Nanobody recognition of a helix and loop on a Lysobacter DUF4189 protein

A largely nonpolar surface with a few polar groups poses a double problem: a binder must displace water from the hydrocarbon without leaving polar atoms buried and unpaired. Here that surface lay on a DUF4189 domain-containing protein from Lysobacter, and the binder was a nanobody (VHH). All structures and binding outcomes below were predicted by computation, and none came from an assay.

Target sequence: MKHLSKRSALAPLLLAAALFAPAASAEPHTNFVYGSGAWADETTATVIAINQAITVCQQSGGSVLFGYTVVARQFIHPNWGITVAIRCQYP

Starting nanobody: QLQLVESGGGLVQAGGSMRLSCAASRNIRTYIVGWHRQAPGKQRELVAKIFFEMTKYADSVKGRFTISRDNTKNTVYLQMNSLKVEDTAVYYCAAEKVLSDDLYWGQGTQVTVSS

The two are predicted to dock like this:
Amino acid sequence: MKHLSKRSALAPLLLAAALFAPAASAEPHTNFVYGSGAWADETTATVIAINQAITVCQQSGGSVLFGYTVVARQFIHPNWGITVAIRCQYP
Amino acid sequence: QLQLVESGGGLVQAGGSMRLSCAASRNIRTYIVGWHRQAPGKQRELVAKIFFEMTKYADSVKGRFTISRDNTKNTVYLQMNSLKVEDTAVYYCAAEKVLSDDLYWGQGTQVTVSS
């Protein structure tokens, strides 16, 4: 009976998340969205991360604002791992 | 080594339109590319910049100027509409690689707006 109670609790949470759509906003608002990239070259890893963040913003229905911020960087041989934040504007 | 060549400048009457081009010697998809201008006796100022789909404009040109890019031609454009005498300047194309202090400049193109 343990797996029945766990699965029941997860199903209501997923439905609640799907119903939480901010369609009622009348003004533009801005959120951060994040992207990650990994590559041997740090510049290339950063570009990959930015491109992923742009994709996340556009797929969520937002428009990207200019600029990015590196929020995490580390070298794990043989690659750089980069995470960036960008601002995503919603109608 | 990245080379940038501006074109499209000249003389135009106030209220007119003009399109500048910045041709790059290689792919610039991953560069931050911008237009700057310098009027006589003034400091060089950013006009507009583009990076992927991201754009930013100086307040003095918002709604009148549009920066765009054609990756198949390695070219960045500045469409200038509703031109004013105060837009008279040498316009420079600049490109900056991500995470780099390296900044590449073209030689500039003169834009003169007459009343």

Residues are numbered sequentially along each chain, not by an antibody scheme. The target site comprised a helical face running from Glu42 to Gln58, a loop from Val64 to Tyr68, and the strand residue Ile86. Of the nanobody's binding loops, CDR1 set Thr30 against the helix, and CDR3 placed Val98 and Leu99 near its Glu42 end. CDR2 spanned helix and loop with Lys49, Phe51, Phe52, Met54 and Lys56. Each mutant was made from, and compared with, the best design so far, called the current lead.

1. Binding with M54R was predicted to worsen sharply. The binder's Met54 had lain among target residues Ile54, Val64, Phe66, Gly67 and Ile86, whereas the arginine mutant could not be placed reliably. A charged group was probably too costly to bury in such nonpolar surroundings.

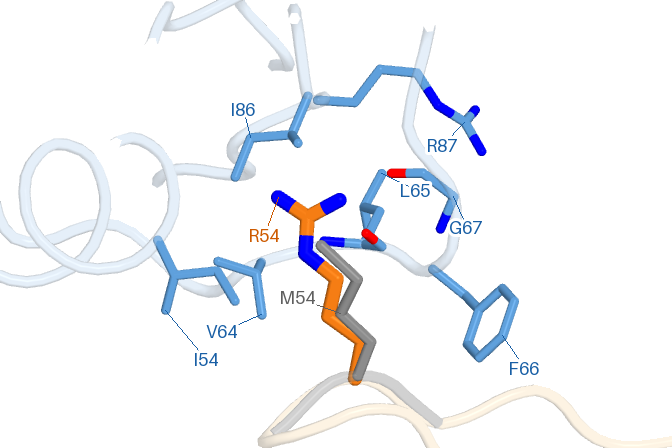
M54R laid onto the earlier design's pose, with the old side chain gray, the new one orange, and target residues including Ile54, Val64 and Phe66 blue. Here and below, any dashes link polar atoms that lie close in one sampled model; the description keeps to bonds found in a majority of the models.

2. Under F51S/F52I, the computed affinity fell steeply. In CDR2, Phe51 had touched the target's Ile50, Phe66 and Tyr68, and Phe52 its Val47, Ile50 and Ile54. No dependable complex emerged for the mutant. A small, polar serine may have left too much nonpolar surface uncovered, but the swaps were not tested separately.

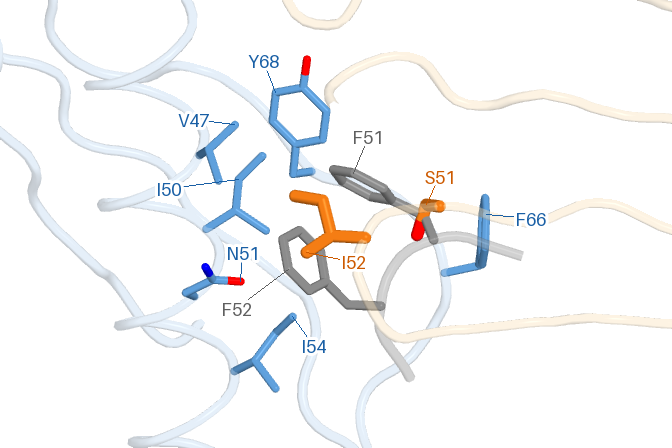
F51S/F52I with target residues Val47, Ile50, Ile54, Phe66 and Tyr68.

3. V98I was a predicted winner for binding the target and became the current lead. Like valine, the isoleucine in CDR3 rested on the target's Thr43 and Thr46, and its extra carbon may have filled that space more closely. Elsewhere, the binder's Thr30 moved from target Val47 to Thr43, and its Ile32 reached target Phe66.

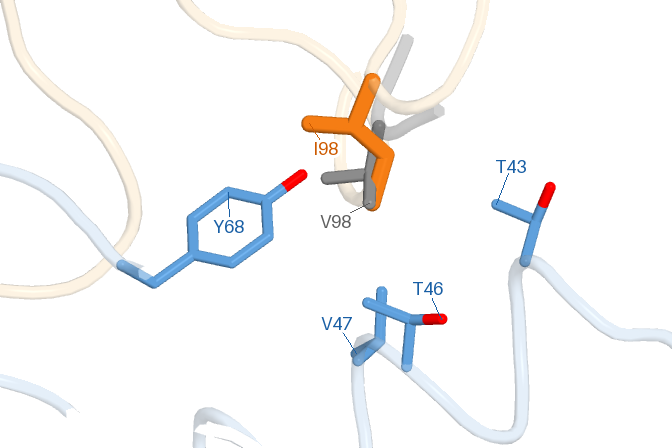
V98I with target residues Thr43, Thr46, Val47 and Tyr68.

4. The modelled outcome for R29S/L99F, relative to the current lead, was a loss. Arg29 in CDR1 had grazed the target's Thr44 and Val47, while serine made no lasting contact. Phe99 in CDR3 kept leucine's contacts with target Glu42 and Thr46 and added Thr43, but the binder's Ile32 left target Phe66 as other contacts rearranged. Neither swap could be blamed alone.

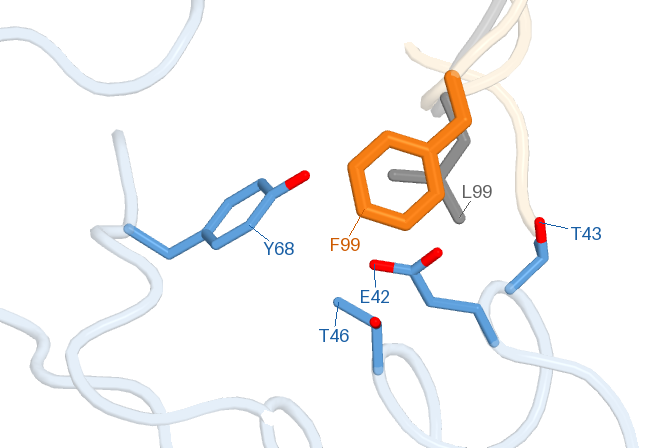
L99F, with the old binder laid onto the new pose, beside target residues Glu42, Thr43 and Thr46.

5. With M54F, predicted binding worsened greatly. Methionine had fitted between Ile54 of the target helix and Val64, Phe66 and Gly67 of its loop, and phenylalanine gave no trustworthy arrangement. Nonpolar character was apparently not enough, perhaps because a rigid ring could not follow the path of a flexible chain.

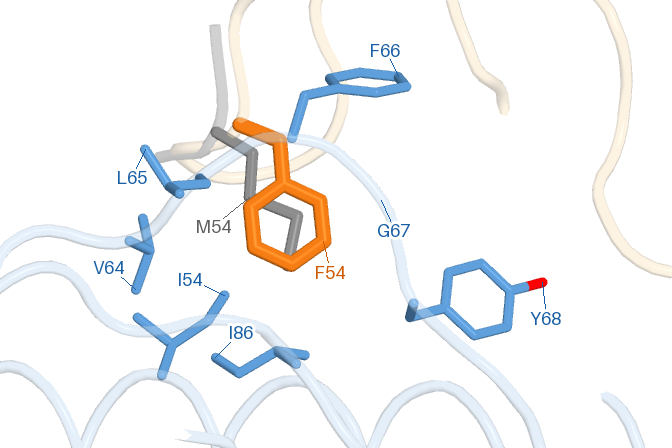
M54F with target residues including Ile54, Val64, Phe66 and Gly67.

6. Under F52V, the expected affinity rose steeply, and the swap joined V98I in the current lead. Phe52 had been lying against the target's Val47 and Asn51, whereas valine met Ile54, farther along the helix. The binder's Phe51 gained target Val47, although its Ile32 lost Phe66. The smaller side chain plausibly let CDR2 settle more comfortably against the helix.

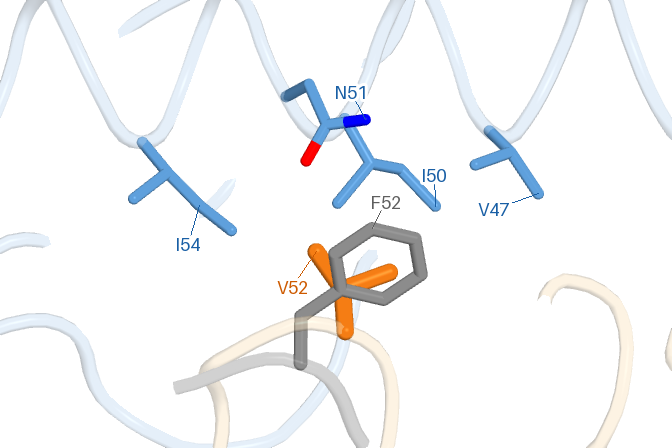
F52V with target residues Val47, Ile50, Asn51 and Ile54.

7. T30L/F51L counted as a winner for computed binding, and both swaps were carried forward. Leu30 in CDR1 covered the target's Thr43 and Val47, as threonine had. Leu51 kept the ring's contacts with target Phe66 and Tyr68 but gave up Val47 and Ile50. Meanwhile the binder's Met54 gained target Ile50 and Ile54, and its Ile32 regained Phe66. Less bulk at position 51 may have let these neighbours close in, though this mutant alone could not assign the credit.

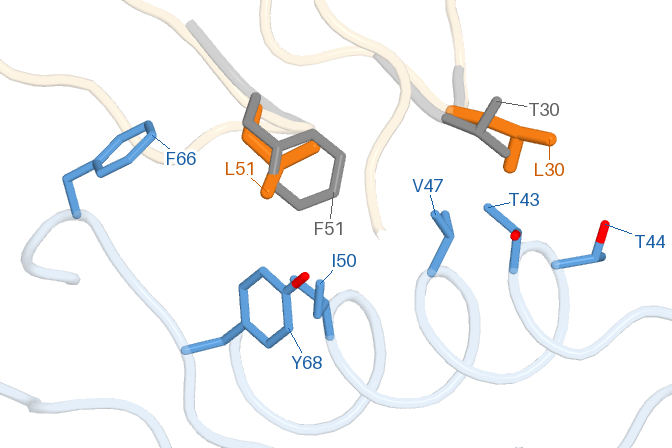
T30L/F51L with target residues Thr43, Val47, Ile50, Phe66 and Tyr68.

8. For K49F, the predicted outcome against the current lead was a heavy loss. Lys49 in CDR2 had leaned on the target's Phe66, and the mutant had no well-defined position on the target. Lysine can lay its methylene chain along an aromatic ring while keeping its charge in water, an arrangement that a broad, rigid phenylalanine presumably could not reproduce.

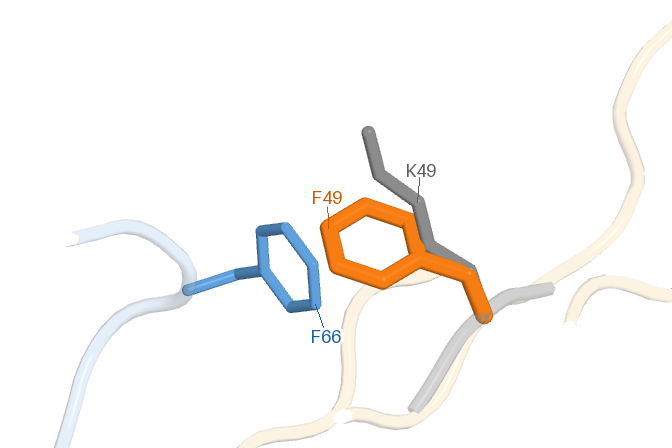
K49F laid onto the earlier design's pose, beside target Phe66.

9. Binding with L30I/I98L worsened in the prediction. Ile30 still touched the target's Thr43 and Val47, while Leu98 kept Thr43 but exchanged Thr46 for Tyr68. The binder's Ile32 and Met54 lost target Phe66 and Ile50, respectively. Both swaps merely moved a side-chain branch, so shape was the likely cause, at either position or both.

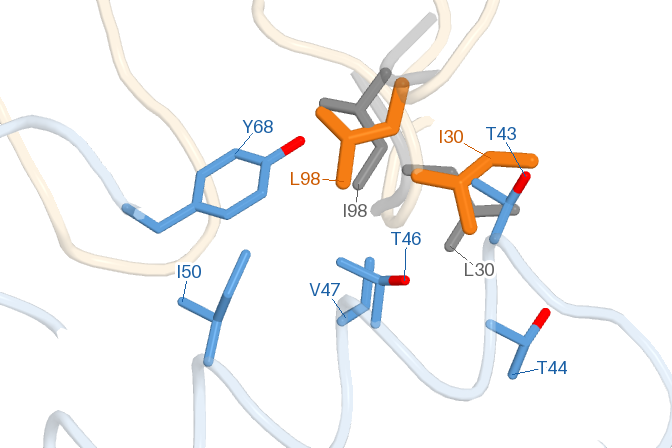
L30I/I98L with target residues Thr43, Thr46, Val47 and Tyr68.

10. Under K49I/L99A, the modelled affinity moved far downward. Ile49 preserved lysine's contact with target Phe66, but where Leu99 had pressed on target Glu42, alanine only brushed Glu42 and Tyr68. The nanobody shifted, losing contacts from its Val52 and Met54 to the helix and a hydrogen bond from its Glu53 to target Gln58. Either swap could have unseated it.

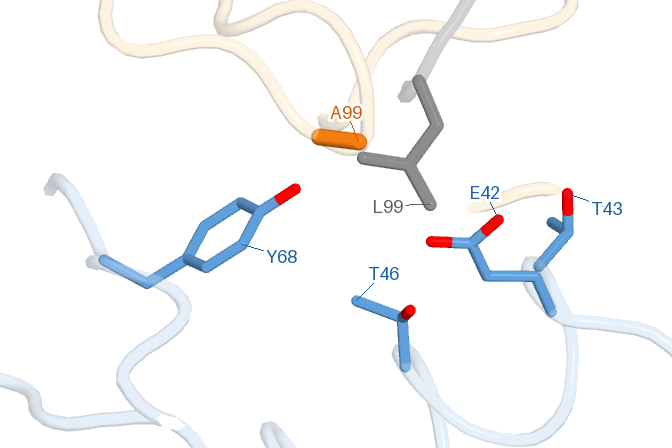
L99A with target residues Glu42, Thr43, Thr46 and Tyr68.

11. E53G was about neutral for predicted binding and was not kept. Glu53 in CDR2 had formed a hydrogen bond with the target's Gln58, whereas glycine only skimmed target Ile54, and the binder's Val52 picked up Asn51. The bond seemed to be worth little, as is common when water can satisfy both partners.

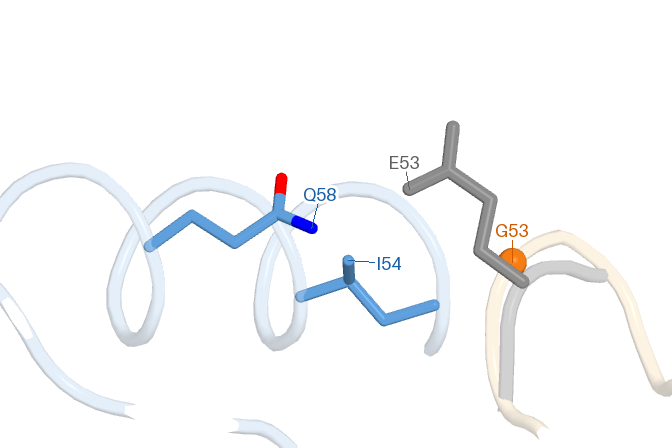
E53G with target residues Ile54 and Gln58.

12. The computed outcome for L30T/E53G was a wash, and the current lead stood. Thr30 touched the target's Thr43 and Val47 just as leucine had, and Gly53 again gave up the bond to target Gln58. Since E53G alone had been neutral, leucine at position 30 appeared to add little, which pointed indirectly to F51L as the useful swap in mutant 7.

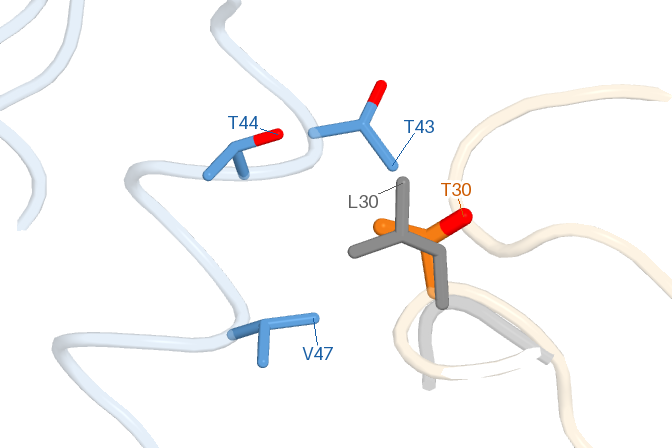
L30T with target residues Thr43, Thr44 and Val47.

13. Binding with L51I was expected to worsen severely. Both isomers contacted the target's Phe66 and Tyr68, but the binder's Ile32, Glu53 and Met54 lost target Phe66, Gln58 and Ile50, respectively. A new backbone hydrogen bond between binder Ile98 and target Thr43 did not compensate. A branch next to the backbone at position 51 may have disturbed the surrounding packing.

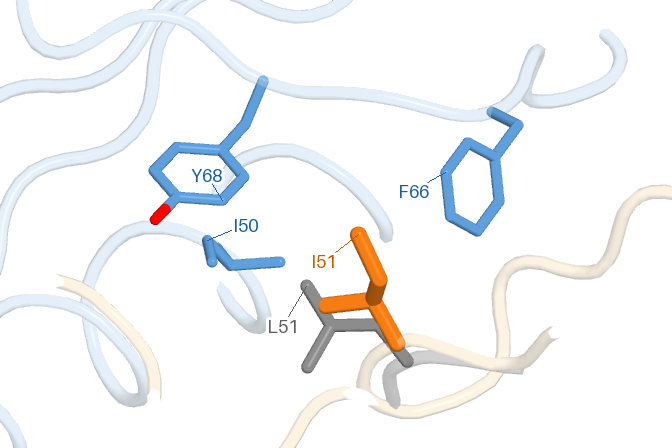
L51I with target residues Ile50, Phe66 and Tyr68.

14. Under L99T, the predicted affinity declined. Leu99 had rested on the target's Glu42, while threonine touched Thr43 and formed a hydrogen bond with it. The binder's Lys97 also reached Thr43 and its Ile98 gained a backbone hydrogen bond to target Tyr68, but its Met54 lost Ile50. The new polar bonds probably did not repay the cost of shedding water and losing leucine's packing.

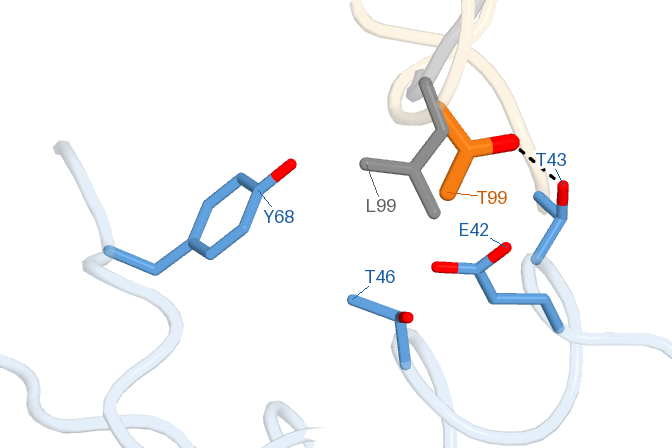
L99T with target residues Glu42, Thr43, Thr46 and Tyr68.

15. D102N came out neutral for modelled binding and was not adopted. Neither aspartate nor asparagine at this CDR3 position held a persistent contact with the target, which was consistent with the charge mattering little.

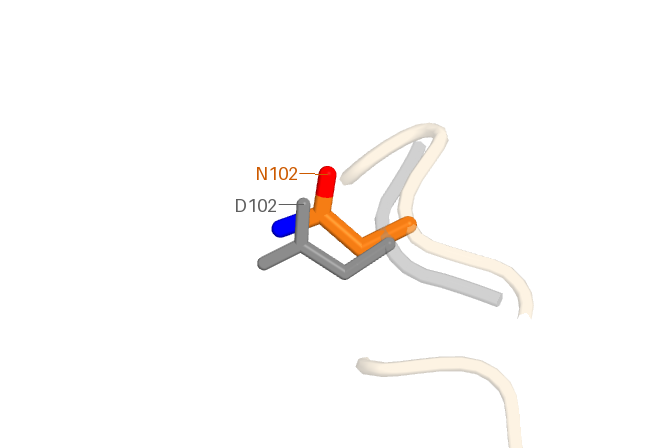
D102N, with no target residue near enough to be drawn.

16. For M54L, the computed outcome relative to the current lead was a large loss. Leucine retained the target's Ile54, Val64 and Phe66 but missed Ile50 and Gly67, which methionine had reached. Together with the arginine and phenylalanine mutants, this suggested a need for a side chain that was at once slender, flexible and uncharged.

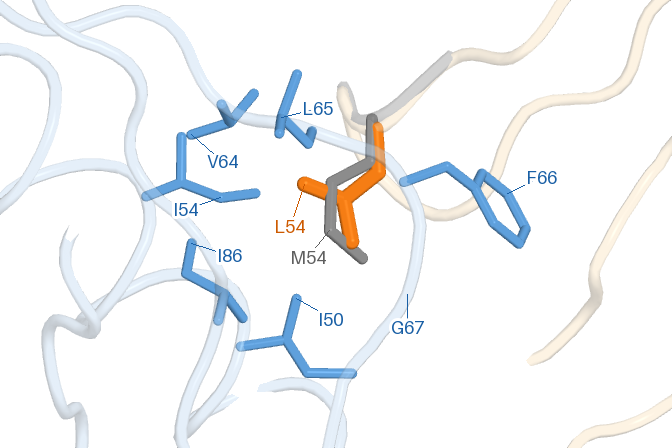
M54L with target residues including Ile50, Ile54, Val64, Phe66 and Gly67.

17. With K49Y/K97S, binding was predicted to deteriorate sharply. Lys49 had lain against target Phe66, and Lys97 in CDR3 had made only glancing contact with target Thr43. The mutant yielded no reliable complex. The result resembled that of K49F, making a ring at position 49 the likelier cause, though K97S was never tested alone.

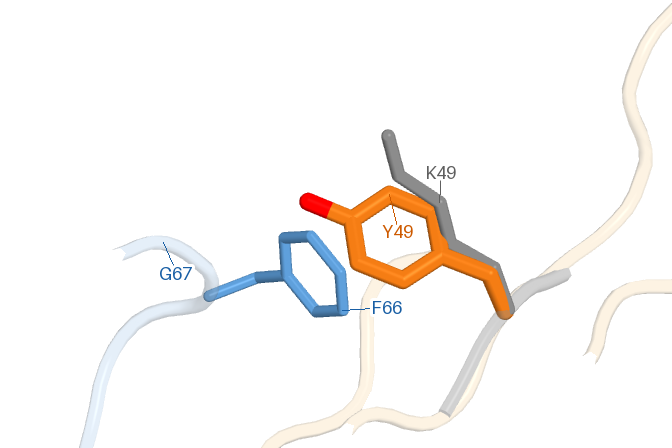
K49Y laid onto the earlier design's pose, beside target Phe66 and Gly67.

The best design overall was mutant 7, which carried T30L/F51L/F52V/V98I relative to the start. It was predicted to bind far better than the starting nanobody, and its interface was modelled with confidence.

Final nanobody: QLQLVESGGGLVQAGGSMRLSCAASRNIRLYIVGWHRQAPGKQRELVAKILVEMTKYADSVKGRFTISRDNTKNTVYLQMNSLKVEDTAVYYCAAEKILSDDLYWGQGTQVTVSS

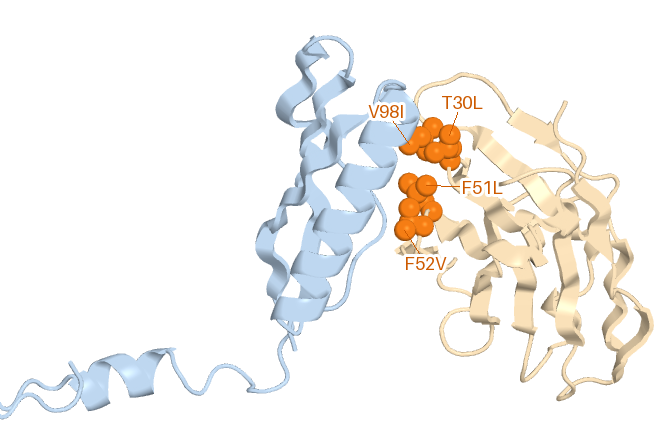
The whole final complex, with the target pale blue, the binder pale orange, and the side chains that differ from the start as orange spheres.

The predictions favored a closely fitted, mostly nonpolar CDR2 spanning the target's helix and loop. Binder position 54 did best with methionine, which bridged target Ile50 and Ile54 to Val64, Phe66 and Gly67. Position 52 preferred a compact valine against the helix, and position 51 was well served by leucine against target Phe66 and Tyr68. Lys49 was best retained, sharing Phe66 with the binder's Ile32 and Lys56, neither of which was varied. In CDR3, the favored pair was Ile98 on target Thr43 and Thr46 and Leu99 on target Glu42. Binder positions 30, 53 and 102 were more tolerant, accepting threonine, glycine and asparagine, respectively.

The predictions disfavored charge, a ring or a branch at binder position 54, aromatic bulk at 49 or 52, isoleucine at 51, and a small polar residue at 99. Across these mutants, expected binding depended more on the shape of the packed side chains than on greater size or additional hydrogen bonds.